# A nanobody against an ochrophyte ribosome recycling factor domain

The starting design is a nanobody (VHH) of 126 residues, set against a ribosome recycling factor domain-containing protein from Ochrophyta. All structures here are modelled, and every verdict on binding is a prediction drawn from the modelled interface, with nothing measured.

Target: MTVEERMENSVSALSNSLSTLRTGRASPAILDRVMVSYYGADTPLNSLATVSVSSAQQLTIQPFDKGSSGDIEKAIIESDLGLTPNNSGDLIRINIPSLTEERRKEMVKLCKSMGEEAKVSVRNARRDGVDKVKKLEKAKDISEDQKKDGEESMQKLADGYVKKVDDICKKKEEDVLKV

Starting binder: QVQLVESGGGLVQAGGSLRLSCAASGRTFSLSTMGWFRQAPGKEREIVGAIFDIFDSTYYADSVRGRVTISRDYAQNTVYLQMNSLKPEDTAVYYCAAKGRGVGGRISNQDTFPYWGQGTQVTVSS

In silico complex, binder last:
Amino acid sequence: MTVEERMENSVSALSNSLSTLRTGRASPAILDRVMVSYYGADTPLNSLATVSVSSAQQLTIQPFDKGSSGDIEKAIIESDLGLTPNNSGDLIRINIPSLTEERRKEMVKLCKSMGEEAKVSVRNARRDGVDKVKKLEKAKDISEDQKKDGEESMQKLADGYVKKVDDICKKKEEDVLKV
Amino acid sequence: QVQLVESGGGLVQAGGSLRLSCAASGRTFSLSTMGWFRQAPGKEREIVGAIFDIFDSTYYADSVRGRVTISRDYAQNTVYLQMNSLKPEDTAVYYCAAKGRGVGGRISNQDTFPYWGQGTQVTVSS
Repeated sequence: MTVEERMENSVSALSNSLSTLRTGRASPAILDRVMVSYYGADTPLNSLATVSVSSAQQLTIQPFDKGSSGDIEKAIIESDLGLTPNNSGDLIRINIPSLTEERRKEMVKLCKSMGEEAKVSVRNARRDGVDKVKKLEKAKDISEDQKKDGEESMQKLADGYVKKVDDICKKKEEDVLKV
Repeated sequence: QVQLVESGGGLVQAGGSLRLSCAASGRTFSLSTMGWFRQAPGKEREIVGAIFDIFDSTYYADSVRGRVTISRDYAQNTVYLQMNSLKPEDTAVYYCAAKGRGVGGRISNQDTFPYWGQGTQVTVSS
């Protein structure tokens, strides 16, 4: 795996980890993994209902089969989402509570920690690449000028990926703090 | 590394109350769903309840609903299980557990909790 590929993987892993942080705003994606016991079989909620955002803090679920609304409600209650559905018979509404200031602060702290870990991974990839270039020059497989060029290229690459990390984290922190 | 340490277990008479604590160390679990599980002699481990990573909502198993309360202290990184009106059938080893990242699945599914304490014994005498 090249040094650049390792750095890119570090940034991709950061993006994936940050995507698991919920902002307290309604999104249909919140329910993507909910499985409903429907006629004795675990069935994705998305196959049984339309999920829509009716406001920034509310999801609405419209079952295709009105007879399934109780099963859908039960699946949401028993899930690990911590959400409370309100079932009107033909329609299920979910209110997404607002994040407290304390929880927003903790999420920002976690974003910063994740960013720092990603930067460490980027810097480790640079260090390993620099070590390889130094070994090649010591073995006379490359010139001292080629070693210097390699070290400079790896530093430039690392600086670019560190900036990507900072930008991704800043965007997530702003999103978390948005009321 | 993450460590969860339960405390507060012991012997209590039926009808009594007991408060269990779960202190998390190694990192902050204020953003994690925390569960309480129990295992009675000869039985499978079962969920007692959970406090969720979103807004401190709670879930309680039917067998304990109305008798237990789960709460969280963010400053102390501690989760509590308050148990009232205890019965002999509540006798079990009680475990604190924490979820990793991820959304989906049943809250009662212990396999989705990667972090566990060592447990604390609660014995309810008649």

Numbering runs sequentially along each chain, without an antibody scheme. In CDR1, the binder's Leu31 lies on the target helix carrying Arg103, Met107 and Leu110. In CDR2, Phe52 covers the target's Asp80–Gly82 loop, Phe55 rests against its Pro97 and Leu99, and Asp53 pairs with its Arg22. CDR3 meets the target's Asp80 through a salt bridge from Lys99 and a backbone hydrogen bond from Gly105.

Each round mutates the reference, the best design so far, and is compared with it.

## The helical face and its borders

Round 1 combines S30L and L31Y in CDR1 and is predicted to be neutral. The binder's Tyr31 hydrogen-bonds to the target's Glu106 and keeps Leu110, but gives up the packing that leucine had with Arg103 and Met107. Its neighbour Leu30 finds no steady partner. This looks like an even trade, and the starting design remains the reference.

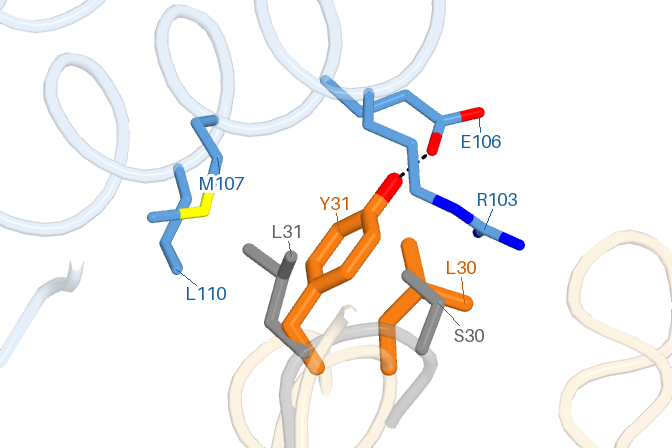
S30L and L31Y beside the target's Arg103, Glu106, Met107 and Leu110, with old side chains in gray, new ones in orange and target residues in blue. Each close-up shows one of several predicted models, with close polar atoms joined by dashes; the text counts only contacts that most of the models share.

Round 2 tries D53N in CDR2 with V103L in CDR3, and predicted binding is essentially unchanged. The binder's uncharged Asn53 loses the salt bridge to the target's Arg22 and the backbone hydrogen bond to Arg103. Leucine only grazes the target's Arg33, where valine packed on Leu81. The contacts do not explain why these losses cost so little, and neither mutation is kept.

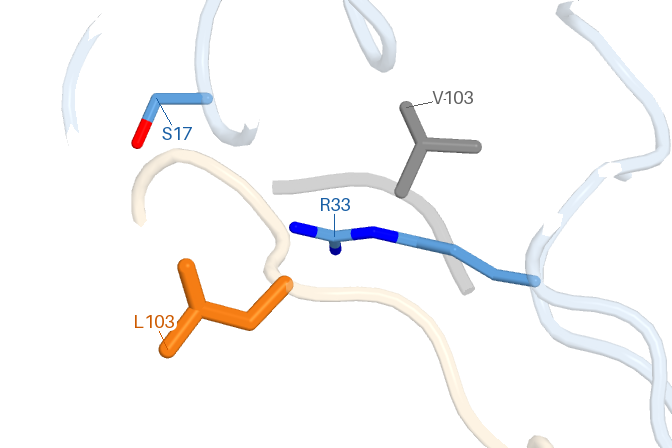
V103L near the target's Ser17 and Arg33, with the old binder laid onto the new pose.

In round 3, R101Y in CDR3 leaves the modelled interaction about where it was. Tyrosine packs on the target's Leu110 and Met114, just as arginine did. In this pose the patch seems to accept either an aromatic ring or arginine's aliphatic stem. The reference keeps Arg101.

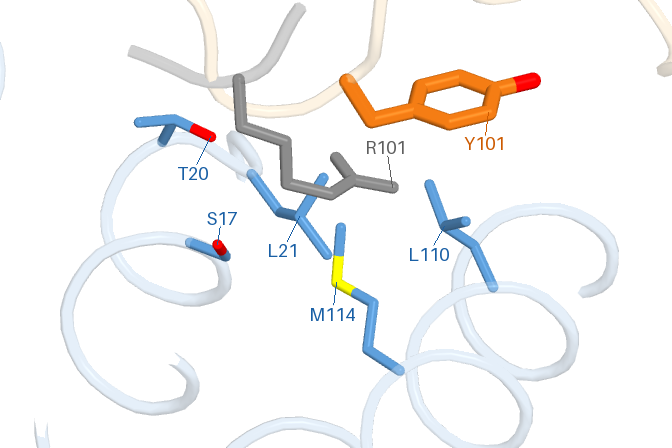
R101Y with the target's Ser17, Thr20, Leu21, Leu110 and Met114.

Round 4 makes F29E in CDR1, and the modelled interaction gets stronger. Phenylalanine had no steady contact and glutamate only brushes the target's Leu110, but the whole pose shifts. The binder's Asp53 now forms a salt bridge with the target's Arg103, Tyr59 packs on Glu78, and Arg101 moves against Arg22, while Leu31 lets go of Glu106, Met107 and Leu110. The benefit probably comes from this reseating. F29E enters the reference.

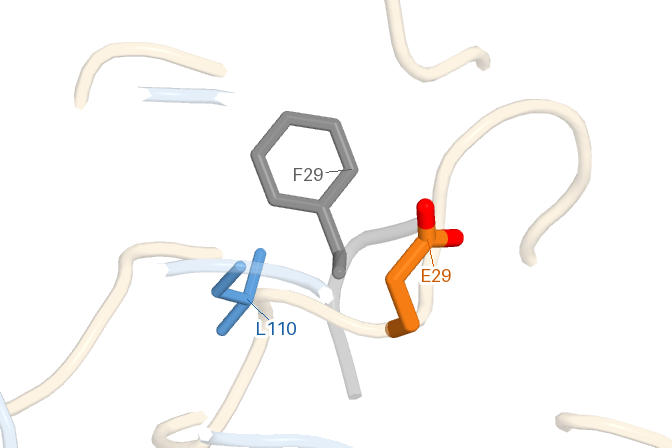
F29E beside the target's Leu110.

Round 5 pairs D53T with I107L in CDR3, for a predicted loss. The binder's short, neutral Thr53 drops the salt bridge to the target's Arg103. Its Leu107 keeps the backbone hydrogen bond to the target's Glu78 and still lies on Asp80, but lacks isoleucine's packing on Glu78 and Ser79. Either the missing charge or the altered branching could be responsible, and both mutations are dropped.

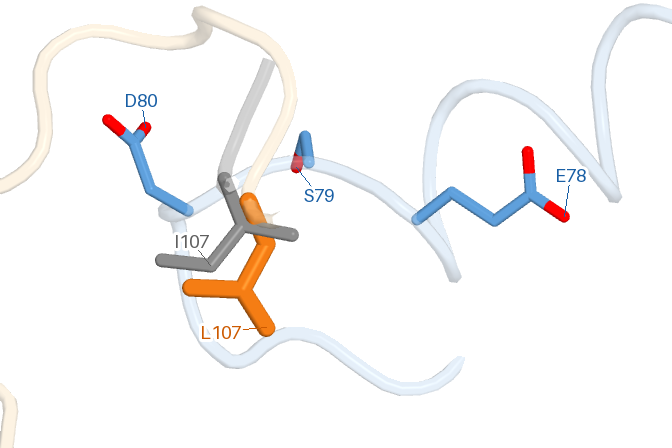
I107L against the target's Glu78, Ser79 and Asp80.

## Around the target's Met114

In round 6, S30R and R101Y together are favored by the calculation. The binder's Ser30 simply packed on the target's Leu110, whereas arginine lies on Met114, hydrogen-bonds to Ser113 and forms a salt bridge with Glu117. The binder's Arg101 had been hydrogen-bonded to the backbone of the target's Thr20, but close to the like charge of Arg22. Tyrosine removes that pairing and settles on Leu21, Leu110 and Met114.

Next door, the binder's Gly102 gains backbone hydrogen bonds to the target's Asn16 and Thr20, while Val103 and Gly104 lose theirs to Asp80. R101Y was neutral in the earlier pose, but that does not tell us its share here. Both mutations are carried forward.

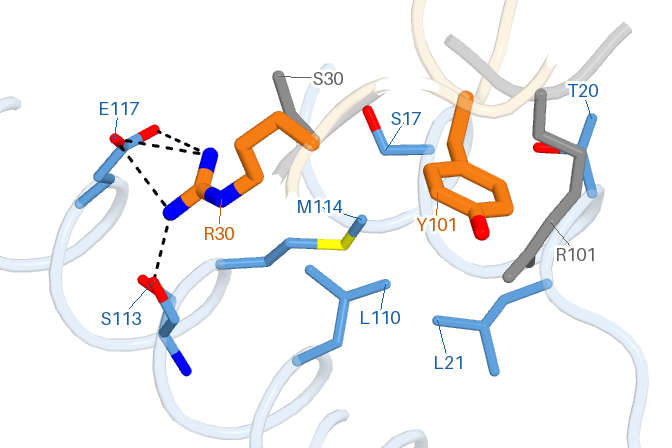
S30R and R101Y with the target's Leu21, Leu110, Ser113, Met114 and Glu117, the old binder laid onto the new pose.

Round 7 tests R30Y alone, with no appreciable predicted change. Tyrosine gives up the hydrogen bonds to the target's Ser113, but packs across Leu110, Met114 and Glu117 and replaces the salt bridge to Glu117 with a hydrogen bond. Positive charge therefore seems optional if the side chain can cover the helix and still reach the glutamate. Arg30 stays in the reference.

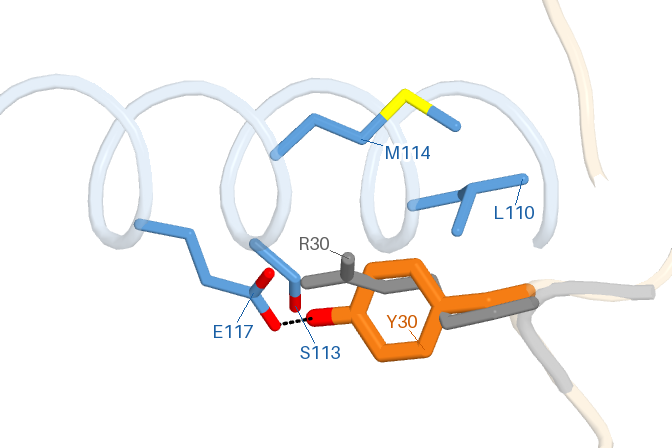
R30Y over the target's Leu110, Ser113, Met114 and Glu117.

## CDR2 and CDR3, from the target's Thr20 to Arg103

Round 8 brings D53Q and I107H, and predicted binding is much weaker. In the reference, the binder's Asp53 pairs with the target's Arg103 and Ile107 lies on Glu78 and Asp80. Glutamine removes the charge, and histidine puts a polar ring in place of a branched hydrocarbon. The variant cannot be placed reliably on the target, so its contacts cannot be read, and it is set aside.

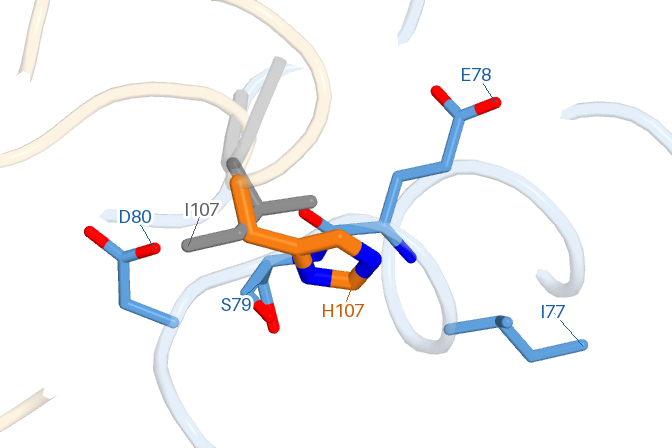
I107H with the target's Ile77, Glu78, Ser79 and Asp80.

In round 9, Y59Q in CDR2 and G102A in CDR3 are strongly disfavored. The binder's Tyr59 had packed on the target's Ile77 and Glu78, and the backbone of Gly102 had hydrogen-bonded to Asn16, Thr20 and Arg33. Again the model finds no dependable pose. Losing the ring could matter, as could adding a methyl group where the backbone comes so close. The reference stands.

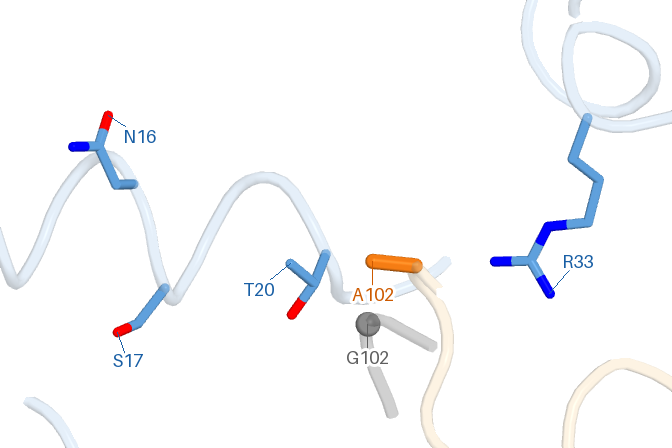
G102A with the target's Asn16, Ser17, Thr20 and Arg33.

Round 10 replaces two CDR3 glycines, G102S and G104Y, and the predicted loss is large. The binder's Tyr104 makes more contact than glycine did, packing on the target's Arg33 and Asp80 and hydrogen-bonding to the backbone of Arg33. Its Ser102, however, loses the backbone hydrogen bonds and only skims the target's Ser17. The added packing apparently cannot make up for the disturbed loop, and both glycines stay.

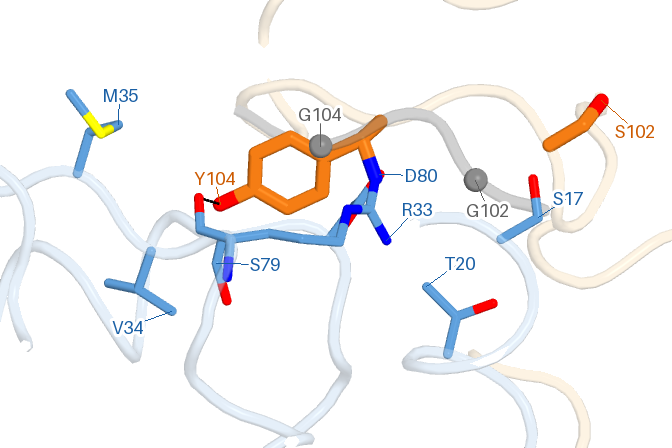
G102S and G104Y near the target's Ser17, Thr20, Arg33 and Asp80.

With D53E in round 11, the calculation shows no real preference. Glutamate keeps the salt bridge to the target's Arg103, though the backbone hydrogen bond goes. Beside the threonine and glutamine variants, this suggests that an acid suits the shifted pose. The evidence is limited, since both had a second mutation and asparagine was tolerated in the starting pose. Asp53 is retained.

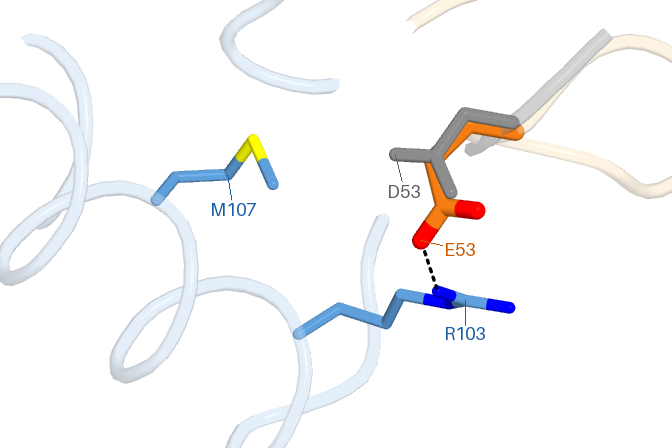
D53E beside the target's Arg103 and Met107.

Round 12 couples E29M with I107H, and the modelled interaction gets far weaker, with no trustworthy pose. The binder's Glu29 had only a glancing contact with the target's Leu110, while Ile107 held Glu78 through both backbone and side chain. Histidine is shared with round 8 and is the natural suspect, although round 4 showed that position 29 can influence the whole pose. Neither mutation is adopted.

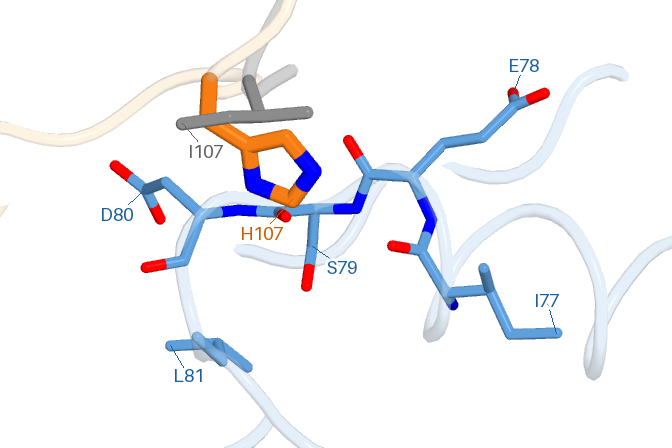
I107H near the target's Ile77 to Leu81, with the variant laid onto the earlier design's pose.

Round 13, F52S with G102Y, is predicted to be strongly deleterious. The binder's Phe52 covered the target's Asp80, Leu81 and Gly82, but serine scarcely reaches Asp80. Its Tyr102 makes only faint contact with the target's Thr20 and Arg33, without glycine's backbone hydrogen bonds, and Tyr59 comes off Ile77 and Glu78. Every replacement of Gly102 has accompanied a large predicted loss, suggesting little room for a side chain, though none was made alone. The reference is unchanged.

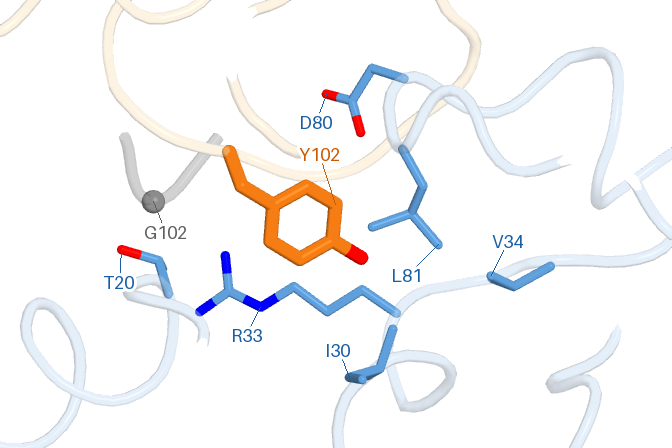
G102Y among the target's Thr20, Ile30, Arg33 and Asp80, with the old binder laid onto the new pose.

## The Asp80 loop and the flanking helices

For R30K and G105F in round 14, predicted binding is weaker. The binder's Lys30 keeps the positive charge but holds none of arginine's contacts with the target's Ser113, Met114 and Glu117. Since tyrosine was tolerated, a broad, flat hydrogen-bonding group may matter more than charge. The binder's Phe105 preserves the backbone hydrogen bond to the target's Asp80, but Gly102 loses its bond to Asn16, so either mutation may contribute. Both are discarded.

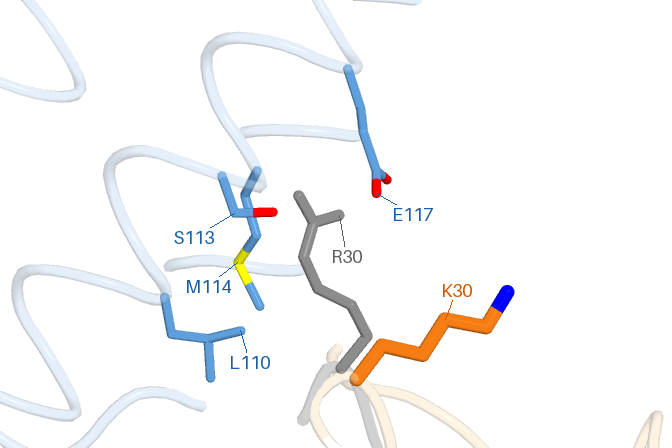
R30K with the target's Leu110, Ser113, Met114 and Glu117.

Round 15 makes F52H alone, and the calculation disfavors it. Histidine packs on the same target residues, Asp80, Leu81 and Gly82, while the binder's Asp53 loses its backbone hydrogen bond to the target's Arg103. A smaller, more polar ring is probably a poorer cover for this loop, even with the same partners. Phe52 is kept.

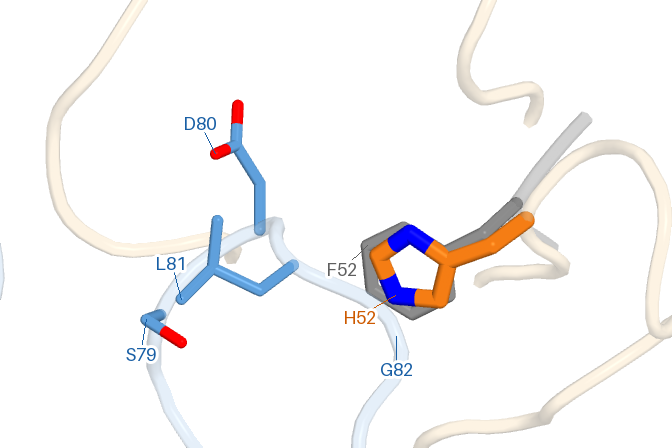
F52H against the target's Ser79, Asp80, Leu81 and Gly82.

Round 16 introduces S32Q in CDR1 and V103H in CDR3, giving a predicted gain. The binder's Ser32 had no steady partner, but the longer glutamine hydrogen-bonds to the backbone of the target's Thr20. Histidine lightly touches the target's Thr20, Arg33 and Asp80, where valine only brushed Asp80. The binder's Phe55, Tyr74 and Tyr101 also gain packing, while Arg106 and Ile107 loosen their hold on the target's Glu78. The new hydrogen bond is a plausible cause, but the mutations are not tested separately. Both join the reference.

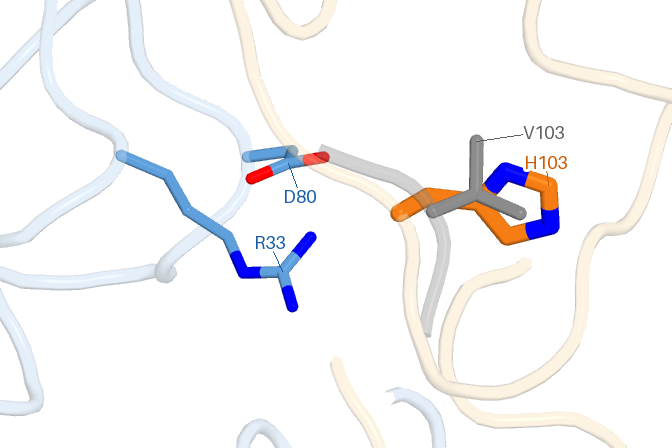
V103H near the target's Arg33 and Asp80.

## What this target wants from a binder

The round 16 design, carrying F29E, S30R, S32Q, R101Y and V103H, is the best overall. Its interface is modelled with confidence, and its predicted binding is much stronger than that of the start.

Final binder: QVQLVESGGGLVQAGGSLRLSCAASGRTERLQTMGWFRQAPGKEREIVGAIFDIFDSTYYADSVRGRVTISRDYAQNTVYLQMNSLKPEDTAVYYCAAKGYGHGGRISNQDTFPYWGQGTQVTVSS

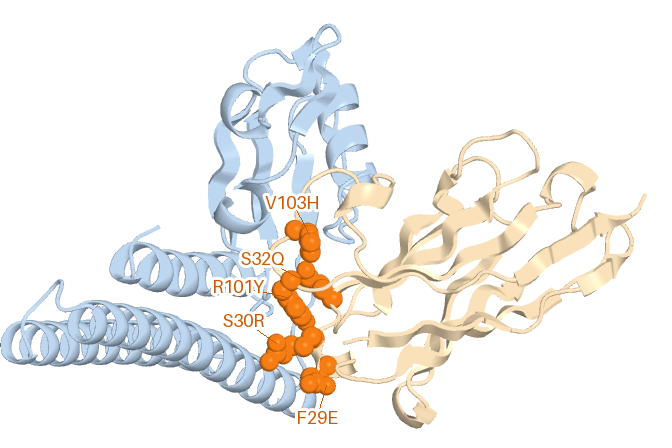
The final complex, with the target in pale blue, the binder in pale orange and side chains that differ from the start as orange spheres.

On the helical face, the predictions favor a large, flat side chain at binder position 30, arginine or tyrosine, that covers the target's Met114 and reaches Glu117. The binder's Arg27 also pairs with Glu117, and Tyr101 fills the hydrophobic patch of the target's Leu21, Leu110 and Met114. Glu29 is favored over phenylalanine, apparently through its effect on the pose.

Around the target's Asp80 loop, they favor the binder's nonpolar Phe52 ring, with Tyr59 and Ile107 alongside and Lys99 supplying the countercharge. In CDR2, Ile54 and Phe55 provide hydrophobic packing on the target's Leu99. An acid is the safer choice at binder position 53, although it is not among the final design's main contacts. Near the target's Thr20, the favored arrangement is the binder's hydrogen-bonding Gln32 and a glycine at 102 that lets the backbone approach.

The clearest thing to avoid is histidine at binder position 52. Any side chain at 102, histidine at 107 and lysine at 30 also warrant caution, though their predicted losses all came alongside a second mutation.